The starting design was an antibody Fv of 225 residues, set against a DUF6985 domain-containing protein from Bacillota, possibly just one domain of it.

Target: MNKQKIKIWGRSFDLPVMIKEYDNNGATDVQKDACSKMGDGSILWDSSKDGVEKYIIKNGLKENGIKEVDNIFKYVMPKSIYIPQTSKRTVGILCDYKFDKEHGLAIVFENEKYKKVGLEDIII

Starting design: VH: EVQLLESGGGLVQPGGSLRLSCAASGFTLSLYIMNWVRQAPGKGLEWVSSIIVLVGLIYYADSVKGRFTISRDNSKNTLYLQMNSLRAEDTAVYYCAGKKLFGNRVVWGQGTTVTVSS VL: DIQMTQSPSSLSASVGDRVTITCRSSQRDIHHVNWYQQKPGKAPKLLIFVVDWLQSGVPSRFRGSGSETDFTLTISGLQPEDSATYYCQQDLDYPYTFGGGTKVEIK

A model of the two together, with the target as the first chain:
């Protein structure tokens, strides 16, 4: 299995990489470029921290009167890396998510920059 | 609602073949890791094979590599397990199970029984 | 391959008891450990995922815990309907592996 070691929010993971391919054409040059440029770079992954924390607070912790995240991994657990076939270099970290157990949580990066966080429909 | 229904089990002699089917209803396979898991009489659960449907990646347990083939027919929303060169130790209840690629929706079928005996 | 070693293989306890089932992985930093309950003649039912997250509709008397290599399922206030076999499972890396199971019997 193709795996990528990453360090995100202070914790290391060795995650499977799933590349979306259509027909027998294999990965596109954009997808290959996304893979090569992602590296194990904690700076890229950590840039998502504020956005993910705000999302968790707005969409989960607010109901319980909690206004800050003390340990992000209590709510979000990375599971895999997904590379859709799009016109931009796109990488998603697909996570299990405590406050929407059915849909999980996706963290989207485009062109080596954090873009957005949300449920499965923002990247699938 | 969401369901998985296995079929195709039965009694077969050693060296024989069977094809198991798993029909999904109430959901499509595309966002699931689909699995075959078996349980021999009086024994624990044993993972057999997976397909990550979104990307077409397939994995097998060492005990079945080269003999079993997992596949799917998206138009029929159905998972298959082709079992060749069957052995007595393949005797088990075979479960079809789906787990969302991310998220925790898990669906299990009721199982279909395969008995390999002379 | 990641091996999951589960203990005990069986136990007998009374209604109201607290029971503890353990599962040890052969590798460190396992962060995706599931617990299943299986009753005779039935398919397994997911109780706990991601080590300690309770599945929807599962009674709160079930609790998962653990880190690194050691993982625990605890049932506080055992009920008659908890008579079943329990399995831990890792779904971090292929091949996916289950523990050997723990049969829980009610006295």
């Amino acid at each position: 299995m193709n795996k990528q070691k990453i360090k995100i929010w202070g914790r290391s993971f060795d995650l499977p990489v799933m590349i979306k391919e259509y027909d027998n054409n294999g990965a596109t040059d954009v997808q290959k470029d996304a893979c090569s440029k992602m590296g194990d770079g904690s700076i890229l992954w950590d840039s998502s921290k504020d956005g993910v924390e705000k999302y968790i607070i707005k969409n989960g912790l607010k109901e319980n009167g909690i206004k800050e995240v003390d340990n992000i991994f209590k709510y979000v657990m990375p599971k895999s890396i997904y590379i859709p076939q799009t016109s931009k270099r796109t990488v998603g970290i697909l996570c299990d998510y405590k406050f929407d157990k059915e849909h999980g949580l996706a963290i989207v990066f485009e062109n080596e920059k954090y873009k957005k966080v949300g449920l499965e429909d923002i990247i699938i | 609602e969401v369901q998985l229904l296995e079929s195709g089990g039965g009694l077969v002699q050693p060296g024989g073949s069977l094809r198991l089917s798993c029909a999904a209803s109430g959901f499509t396979l595309s966002l699931y890791i689909m699995n075959w898991v078996r349980q021999a009489p009086g024994k624990g659960l044993e993972w057999v094979s997976s397909i990550i449907v979104l990307v077409g990646l397939i994995y097998y347990a060492d005990s079945v590599k080269g003999r079993f083939t997992i596949s799917r027919d998206n138009s029929k929303n159905t998972l298959y397990l082709q079992m060749n060169s069957l052995r007595a130790e393949d005797t088990a209840v075979y479960y079809c199970a789906g787990k969302k690629l991310f998220g925790n929706r898990v669906v299990w079928g009721q199982g279909t029984t395969v008995t390999v005996s002379s | 391959d990641i091996q999951m070693t589960q203990s005990p293989s069986s136990l007998s306890a009374s209604v109201g008891d607290r029971v503890t089932i353990t599962c040890r992985s052969s590798q460190r930093d396992i962060h995706h450990v599931n617990w299943y309950q299986q009753k005779p003649g039935k398919a397994p039912k997911l109780l706990i995922f991601v080590v300690d997250w309770l599945q929807s509709g599962v009674p709160s008397r079930f609790r998962g815990s653990g880190s690194e290599t050691d993982f625990t399922l605890t049932i506080s206030g055992l009920q008659p309907e908890d008579s079943a076999t329990y399995y831990c499972q890792q779904d971090l890396d292929y091949p996916y592996t289950f523990g050997g199971g723990t049969k829980v019997e009610i006295k």

Numbering is sequential along each chain. Binder residues are marked VH or VL, and all others belong to the target. Structures and binding outcomes alike were computed, not measured.

CDR-H3 lay across the target's strands, with VH Phe102 against Leu94, Leu105 and Ile124, flanked by salt bridges from VH Lys100 to Glu120 and VH Arg105 to Glu102. CDR-H2 covered Met18 and Tyr82. VL Trp53 rested along the stretch from Asp96 to Lys98, and VL Asp91 paired with Lys79.

## Step 1: CDR-H3

Against the starting design, VH Leu101 to Val, VH Phe102 to Leu and VH Val106 to Thr were predicted to give a better binder. VH Val101 kept Met18 but let go of Leu94. VH Leu102 held most of the ring's contacts, trading Ala106 for Cys95, while VH position 106 had no steady contact before or after. Smaller hydrophobic side chains may have seated the loop more comfortably, although VH Lys100 and VH Gly103 lost hydrogen bonds. All three mutations were carried forward.

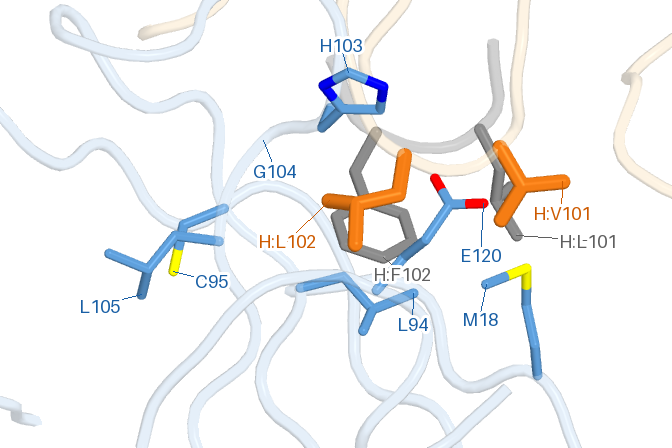
VH Phe102 to Leu and VH Leu101 to Val near Met18, Leu94 and Leu105, with old side chains gray, new ones orange and target residues blue. Only one of the repeated predictions is pictured each time, with dashes for its possible hydrogen bonds; only those that persist from model to model count as bonds in the text.

## Step 2: CDR-H3 and CDR-L3

VH Leu102 to Tyr with VL Asp91 to Ser likely made the binder much looser than the running best. The tyrosine kept most of the packing and hydrogen-bonded to the Glu120 backbone, but the short, neutral serine lost the salt bridge to Lys79. Leaving that lysine unpaired near VH Lys99 may have been costly. The pair was dropped.

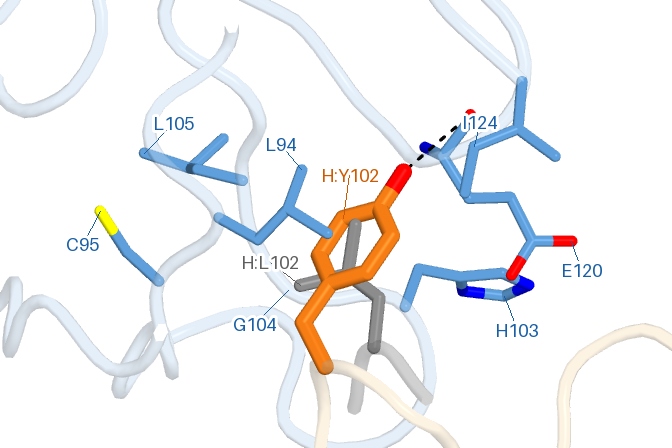
VH Leu102 to Tyr among Leu94, Leu105, Glu120 and Ile124.

## Step 3: CDR-H3 and CDR-L2

With VH Arg105 to Ile and VL Trp53 to Tyr engineered in, the target was expected to find a far looser partner. Isoleucine touched Glu102 and His103 but could not replace the salt bridge to Glu102. The tyrosine met only Lys101, whereas the broader indole had covered Tyr75, Asp96, Tyr97 and Lys98. New hydrogen bonds from VH Asn104 apparently did not compensate, and neither mutation was kept.

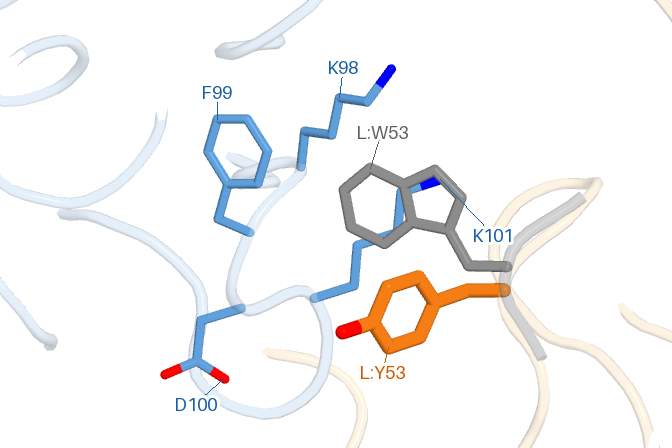
VL Trp53 to Tyr near Lys98 and Lys101, with the old binder laid onto the new pose.

## Step 4: CDR-H2 and CDR-H3

Against the running best, VH Ile52 to Pro and VH Gly103 to Ser were predicted to leave a much poorer binder. No reliable pose emerged. The isoleucine had packed on Met18, and the glycine had skimmed Asp96 and the loop from Lys101 to Gly104. Proline could have distorted CDR-H2, or serine could have crowded that close approach. Both were discarded.

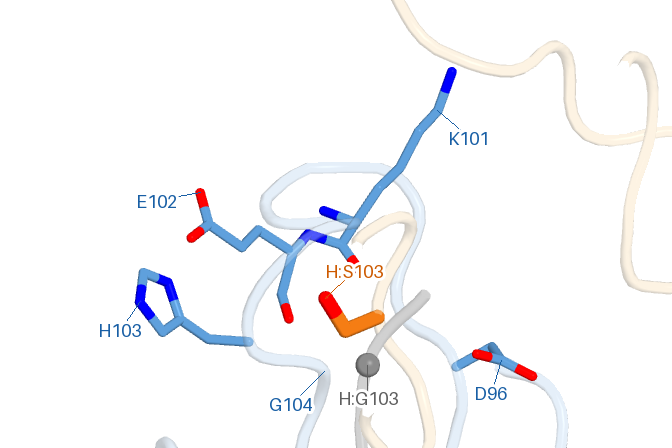
VH Gly103 to Ser beside Asp96, Glu102 and His103, with the variant laid onto the earlier pose.

## Step 5: CDR-H3 and the VL framework

VH Val101 to Ser, VH Gly103 to Glu and VL Phe49 to Gly likely loosened binding greatly. The variant could not be placed with confidence. It gave up the side chains that had packed on Met18 and on Asp96 and Lys101, and it put an acid where glycine had lain near Asp96 and Glu102. Any of these could have mattered, and none was retained.

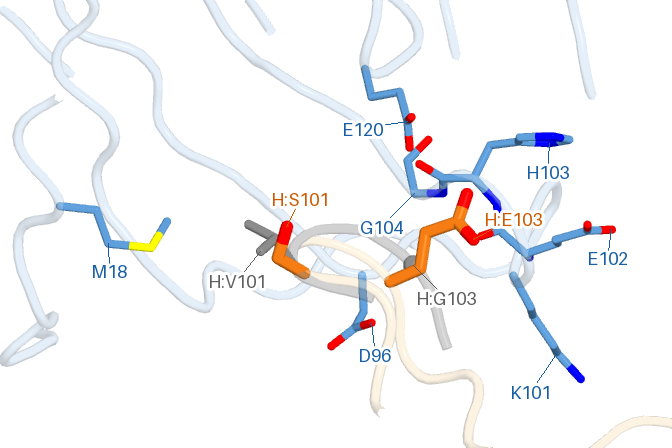
VH Gly103 to Glu and VH Val101 to Ser near Met18, Asp96 and Glu102, with the variant laid onto the earlier pose.

## Step 6: CDR-H2

With VH Val55 to Ile and VH Tyr59 to Phe, the target was expected to find an essentially unchanged partner. Isoleucine kept Met18 and Ile19 and exchanged Tyr82 for Lys20. Phenylalanine packed on Met1 as tyrosine had, suggesting that the hydroxyl contributed little. The running best stood.

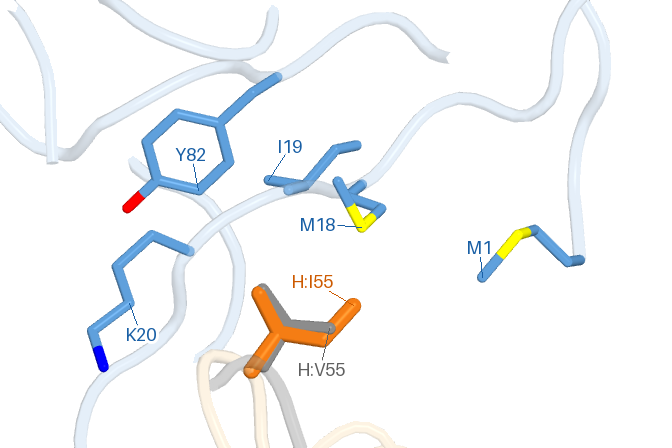
VH Val55 to Ile beside Met18, Ile19, Lys20 and Tyr82.

## Step 7: CDR-H2 and CDR-H3

VH Val55 to Ser and VH Leu102 to Gly were predicted to leave a far poorer binder than the running best. Serine only grazed Met18 and Ile19, and glycine largely vacated the patch around Leu94 and Leu105. VH Leu54 also lost its backbone hydrogen bond to Lys20. Stripping nonpolar surface from both sites was the probable cause, and the pair was set aside.

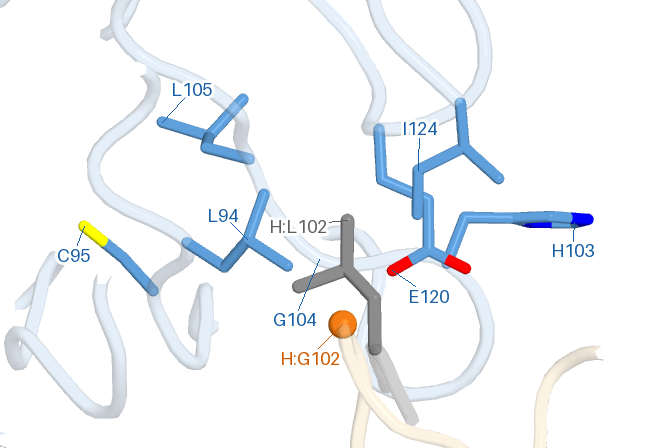
VH Leu102 to Gly against Leu94, Leu105 and Ile124.

## Step 8: CDR-H1 and CDR-L1

VH Leu31 to Arg with VL Ile30 to Leu likely made the binder tighter than the running best. The VH leucine had hardly reached Glu120 and Ile124. Arginine formed a salt bridge with Glu120, packed on Ile124 and hydrogen-bonded to its backbone, so a long, positive side chain seemed to suit this acidic edge. VL position 30 made no steady contact with either side chain, though its share was not tested separately. Both mutations were carried forward.

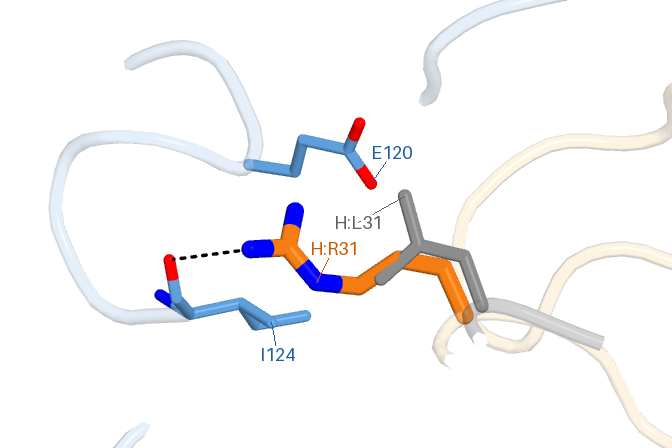
VH Leu31 to Arg beside Glu120 and Ile124.

## Step 9: CDR-H2 and CDR-H3

Given VH Tyr59 to Trp and VH Gly103 to Glu, the target was expected to find a much looser partner. The tyrosine had rested on Met1 and the glycine near Asp96 and Glu102, but the variant had no dependable pose. Every replacement of VH Gly103 had now coincided with that failure, hinting that there was little room for a side chain. Both were rejected.

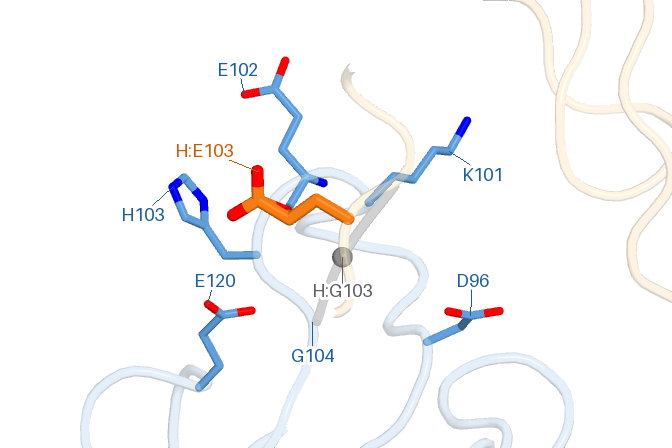
VH Gly103 to Glu near Asp96, Glu102 and His103.

## Step 10: CDR-H1 and CDR-H3

Against the running best, VH Leu29 to Ile and VH Lys100 to His were predicted to give a better binder. VH position 29 stayed without steady contact. Histidine replaced the lysine's salt bridge to Glu120 with a hydrogen bond, while VH Arg105 gained a salt bridge to Glu120, packing on His103 and a hydrogen bond to the Glu102 backbone. Removing the lysine's charge may have let that arginine move in. Both mutations joined the running best.

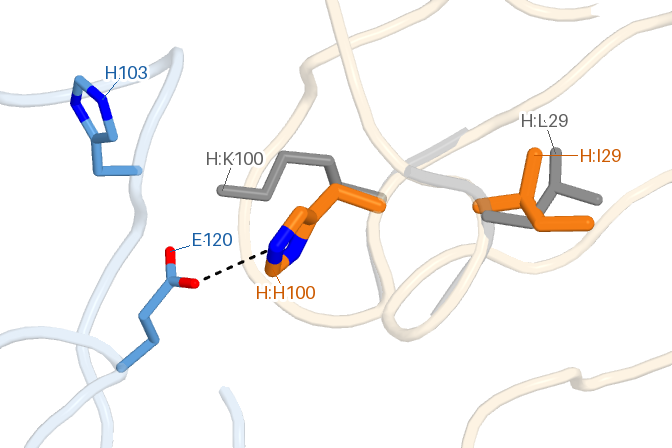
VH Lys100 to His and VH Leu29 to Ile, shown with His103 and Glu120.

## Step 11: CDR-H2, the VL framework and CDR-L3

VH Ile52 to Val, VL Phe49 to Met and VL Asp91 to Gly likely made the binder far looser. The shorter valine only brushed Met18, which VH Val101 also stopped packing against. Methionine kept Asp96 but lost Lys101. Glycine preserved a backbone hydrogen bond to Lys79 but not the salt bridge. These losses plausibly added up, and the set was dropped.

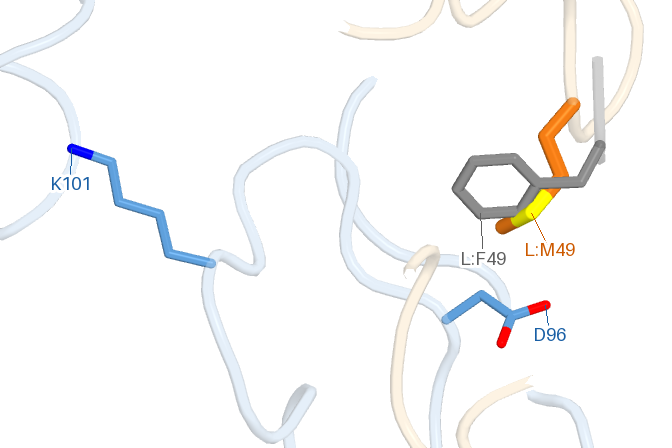
VL Phe49 to Met beside Asp96 and Lys101.

## Step 12: CDR-H2 and the VL framework

With VH Ile52 to Leu, VH Leu57 to Ile and VL Phe49 to Trp built in, the target was expected to find a much looser partner. Each kept its predecessor's contacts: Met18, a glancing touch on Val17, and Asp96 with Lys101, respectively. VH Asn104 lost a backbone hydrogen bond to Glu102, but the contacts did not explain so large a decline. None was kept.

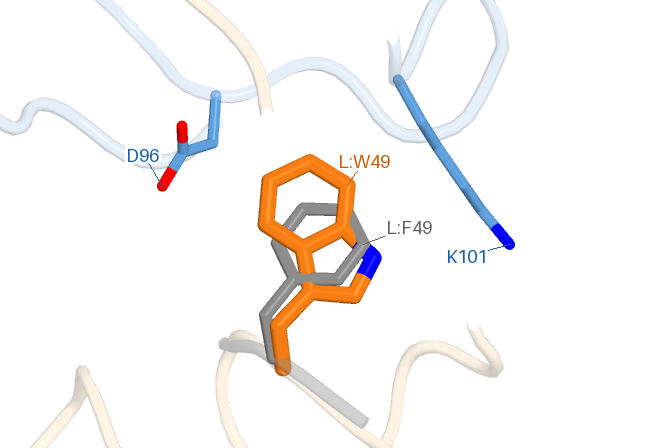
VL Phe49 to Trp beside Asp96 and Lys101.

## Step 13: CDR-H2 and CDR-H3

VH Tyr59 to Trp and VH Val101 to Pro were predicted to leave a much poorer binder than the running best. They still packed on Met1 and Met18, respectively, but VH Arg31 lost its packing on Glu120 and a salt bridge it had by then formed with Asp121. Proline may have constrained CDR-H3 unfavorably, or tryptophan may have been too bulky. Both were discarded. The pose survived with this tryptophan, which pointed toward the glutamate as the cause of its loss in step 9.

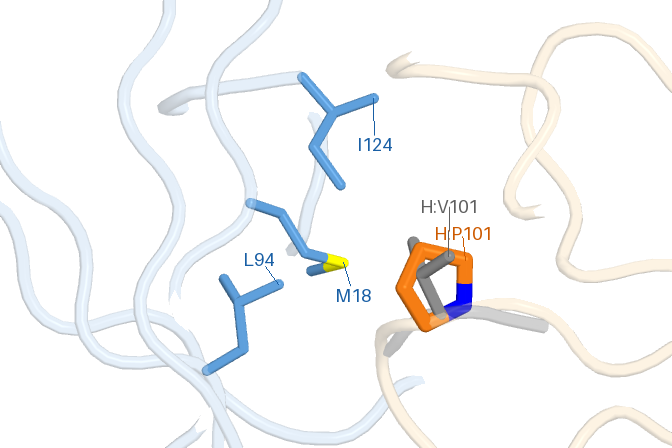
VH Val101 to Pro near Met18, Leu94 and Ile124.

## Step 14: CDR-H1 and CDR-H3

VH Arg31 to His with VH Leu102 to Tyr likely loosened binding sharply. The shorter, mostly neutral histidine kept only its packing on Ile124, losing the salt bridges to Glu120 and Asp121 and the backbone hydrogen bond. Tyrosine added Ala106, Ile124 and a hydrogen bond to the Asp121 backbone, but VH His100 lost its bond to Glu120. The weakened polar network probably outweighed the extra packing, and the running best stood.

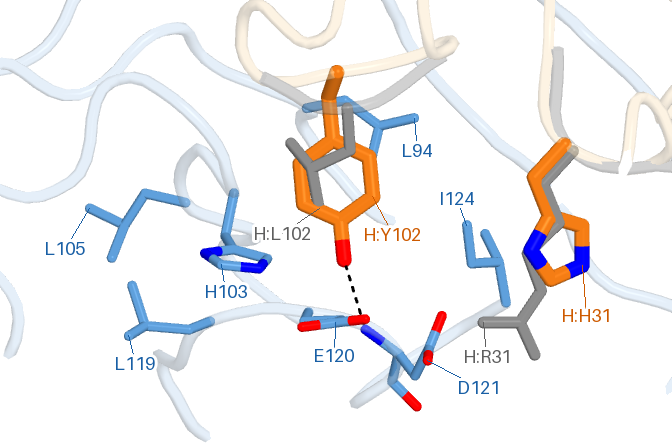
VH Leu102 to Tyr and VH Arg31 to His near Leu94, Glu120, Asp121 and Ile124.

## Step 15: CDR-H3 and CDR-L1

Given VH Leu102 to Tyr and VL His32 to Arg, the target was expected to find a far looser partner. Tyrosine again bonded to the Glu120 backbone, while VH Arg31 lost its hydrogen bond to Ile124. The VL arginine turned the histidine's hydrogen bond with Asp96 into a salt bridge, but it lost Met77 and brought positive charge close to Lys79, whose salt bridge with VL Asp91 disappeared. Repulsion was a plausible cause, though the tyrosine had accompanied a large predicted decline each time it appeared. Neither was retained.

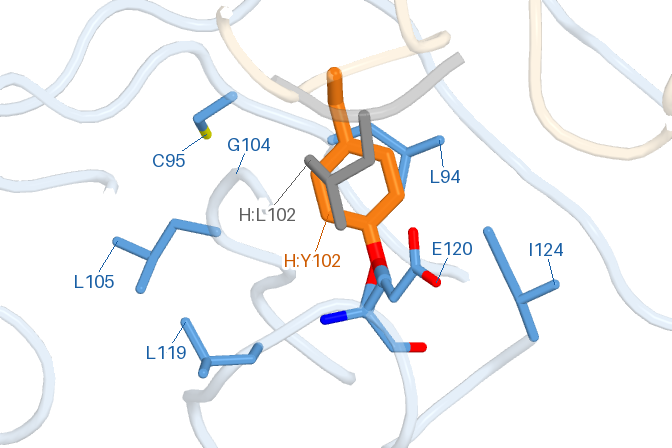
VH Leu102 to Tyr among Leu94, Leu105, Glu120 and Ile124.

## What this target wants

The best design came from step 10 and carried the mutations of steps 1, 8 and 10. It was predicted to bind far better than the start, with a confidently modelled interface.

Final design: VH: EVQLLESGGGLVQPGGSLRLSCAASGFTISRYIMNWVRQAPGKGLEWVSSIIVLVGLIYYADSVKGRFTISRDNSKNTLYLQMNSLRAEDTAVYYCAGKHVLGNRTVWGQGTTVTVSS VL: DIQMTQSPSSLSASVGDRVTITCRSSQRDLHHVNWYQQKPGKAPKLLIFVVDWLQSGVPSRFRGSGSETDFTLTISGLQPEDSATYYCQQDLDYPYTFGGGTKVEIK

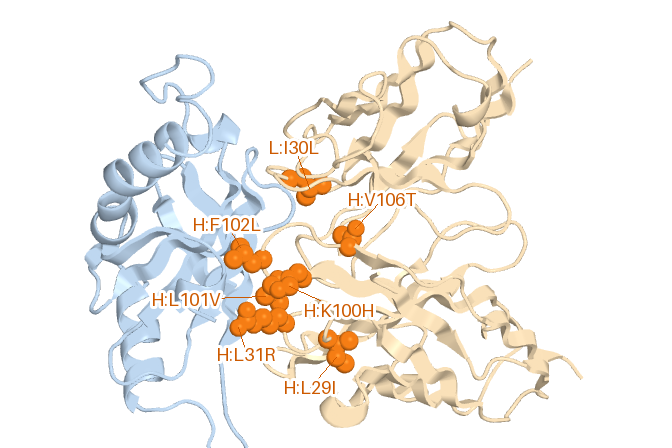
The whole final complex, with the target pale blue, the binder pale orange and side chains that differ from the start as orange spheres.

Because mutations always came in groups, single-position preferences remain inferences. The predictions favor a moderately sized hydrophobic core: VH Leu102 on Leu94 and Leu105, with VH Val101, VH Ile52 and valine or isoleucine at VH position 55 around Met18. At the acidic edge formed by Glu102, Glu120 and Asp121, they favor VH Arg31 and VH Arg105, with VH His100 as a hydrogen-bonding partner. They also favor VL Asp91 opposite Lys79, VL His32 beside Asp96, and the aromatic faces of VL Phe49 and VL Trp53 along Asp96 to Lys101.

The predictions argue against any side chain at VH position 103, tyrosine or glycine at VH position 102, proline or serine at the Met18 contacts, tryptophan at VH position 59, and added positive charge near Lys79.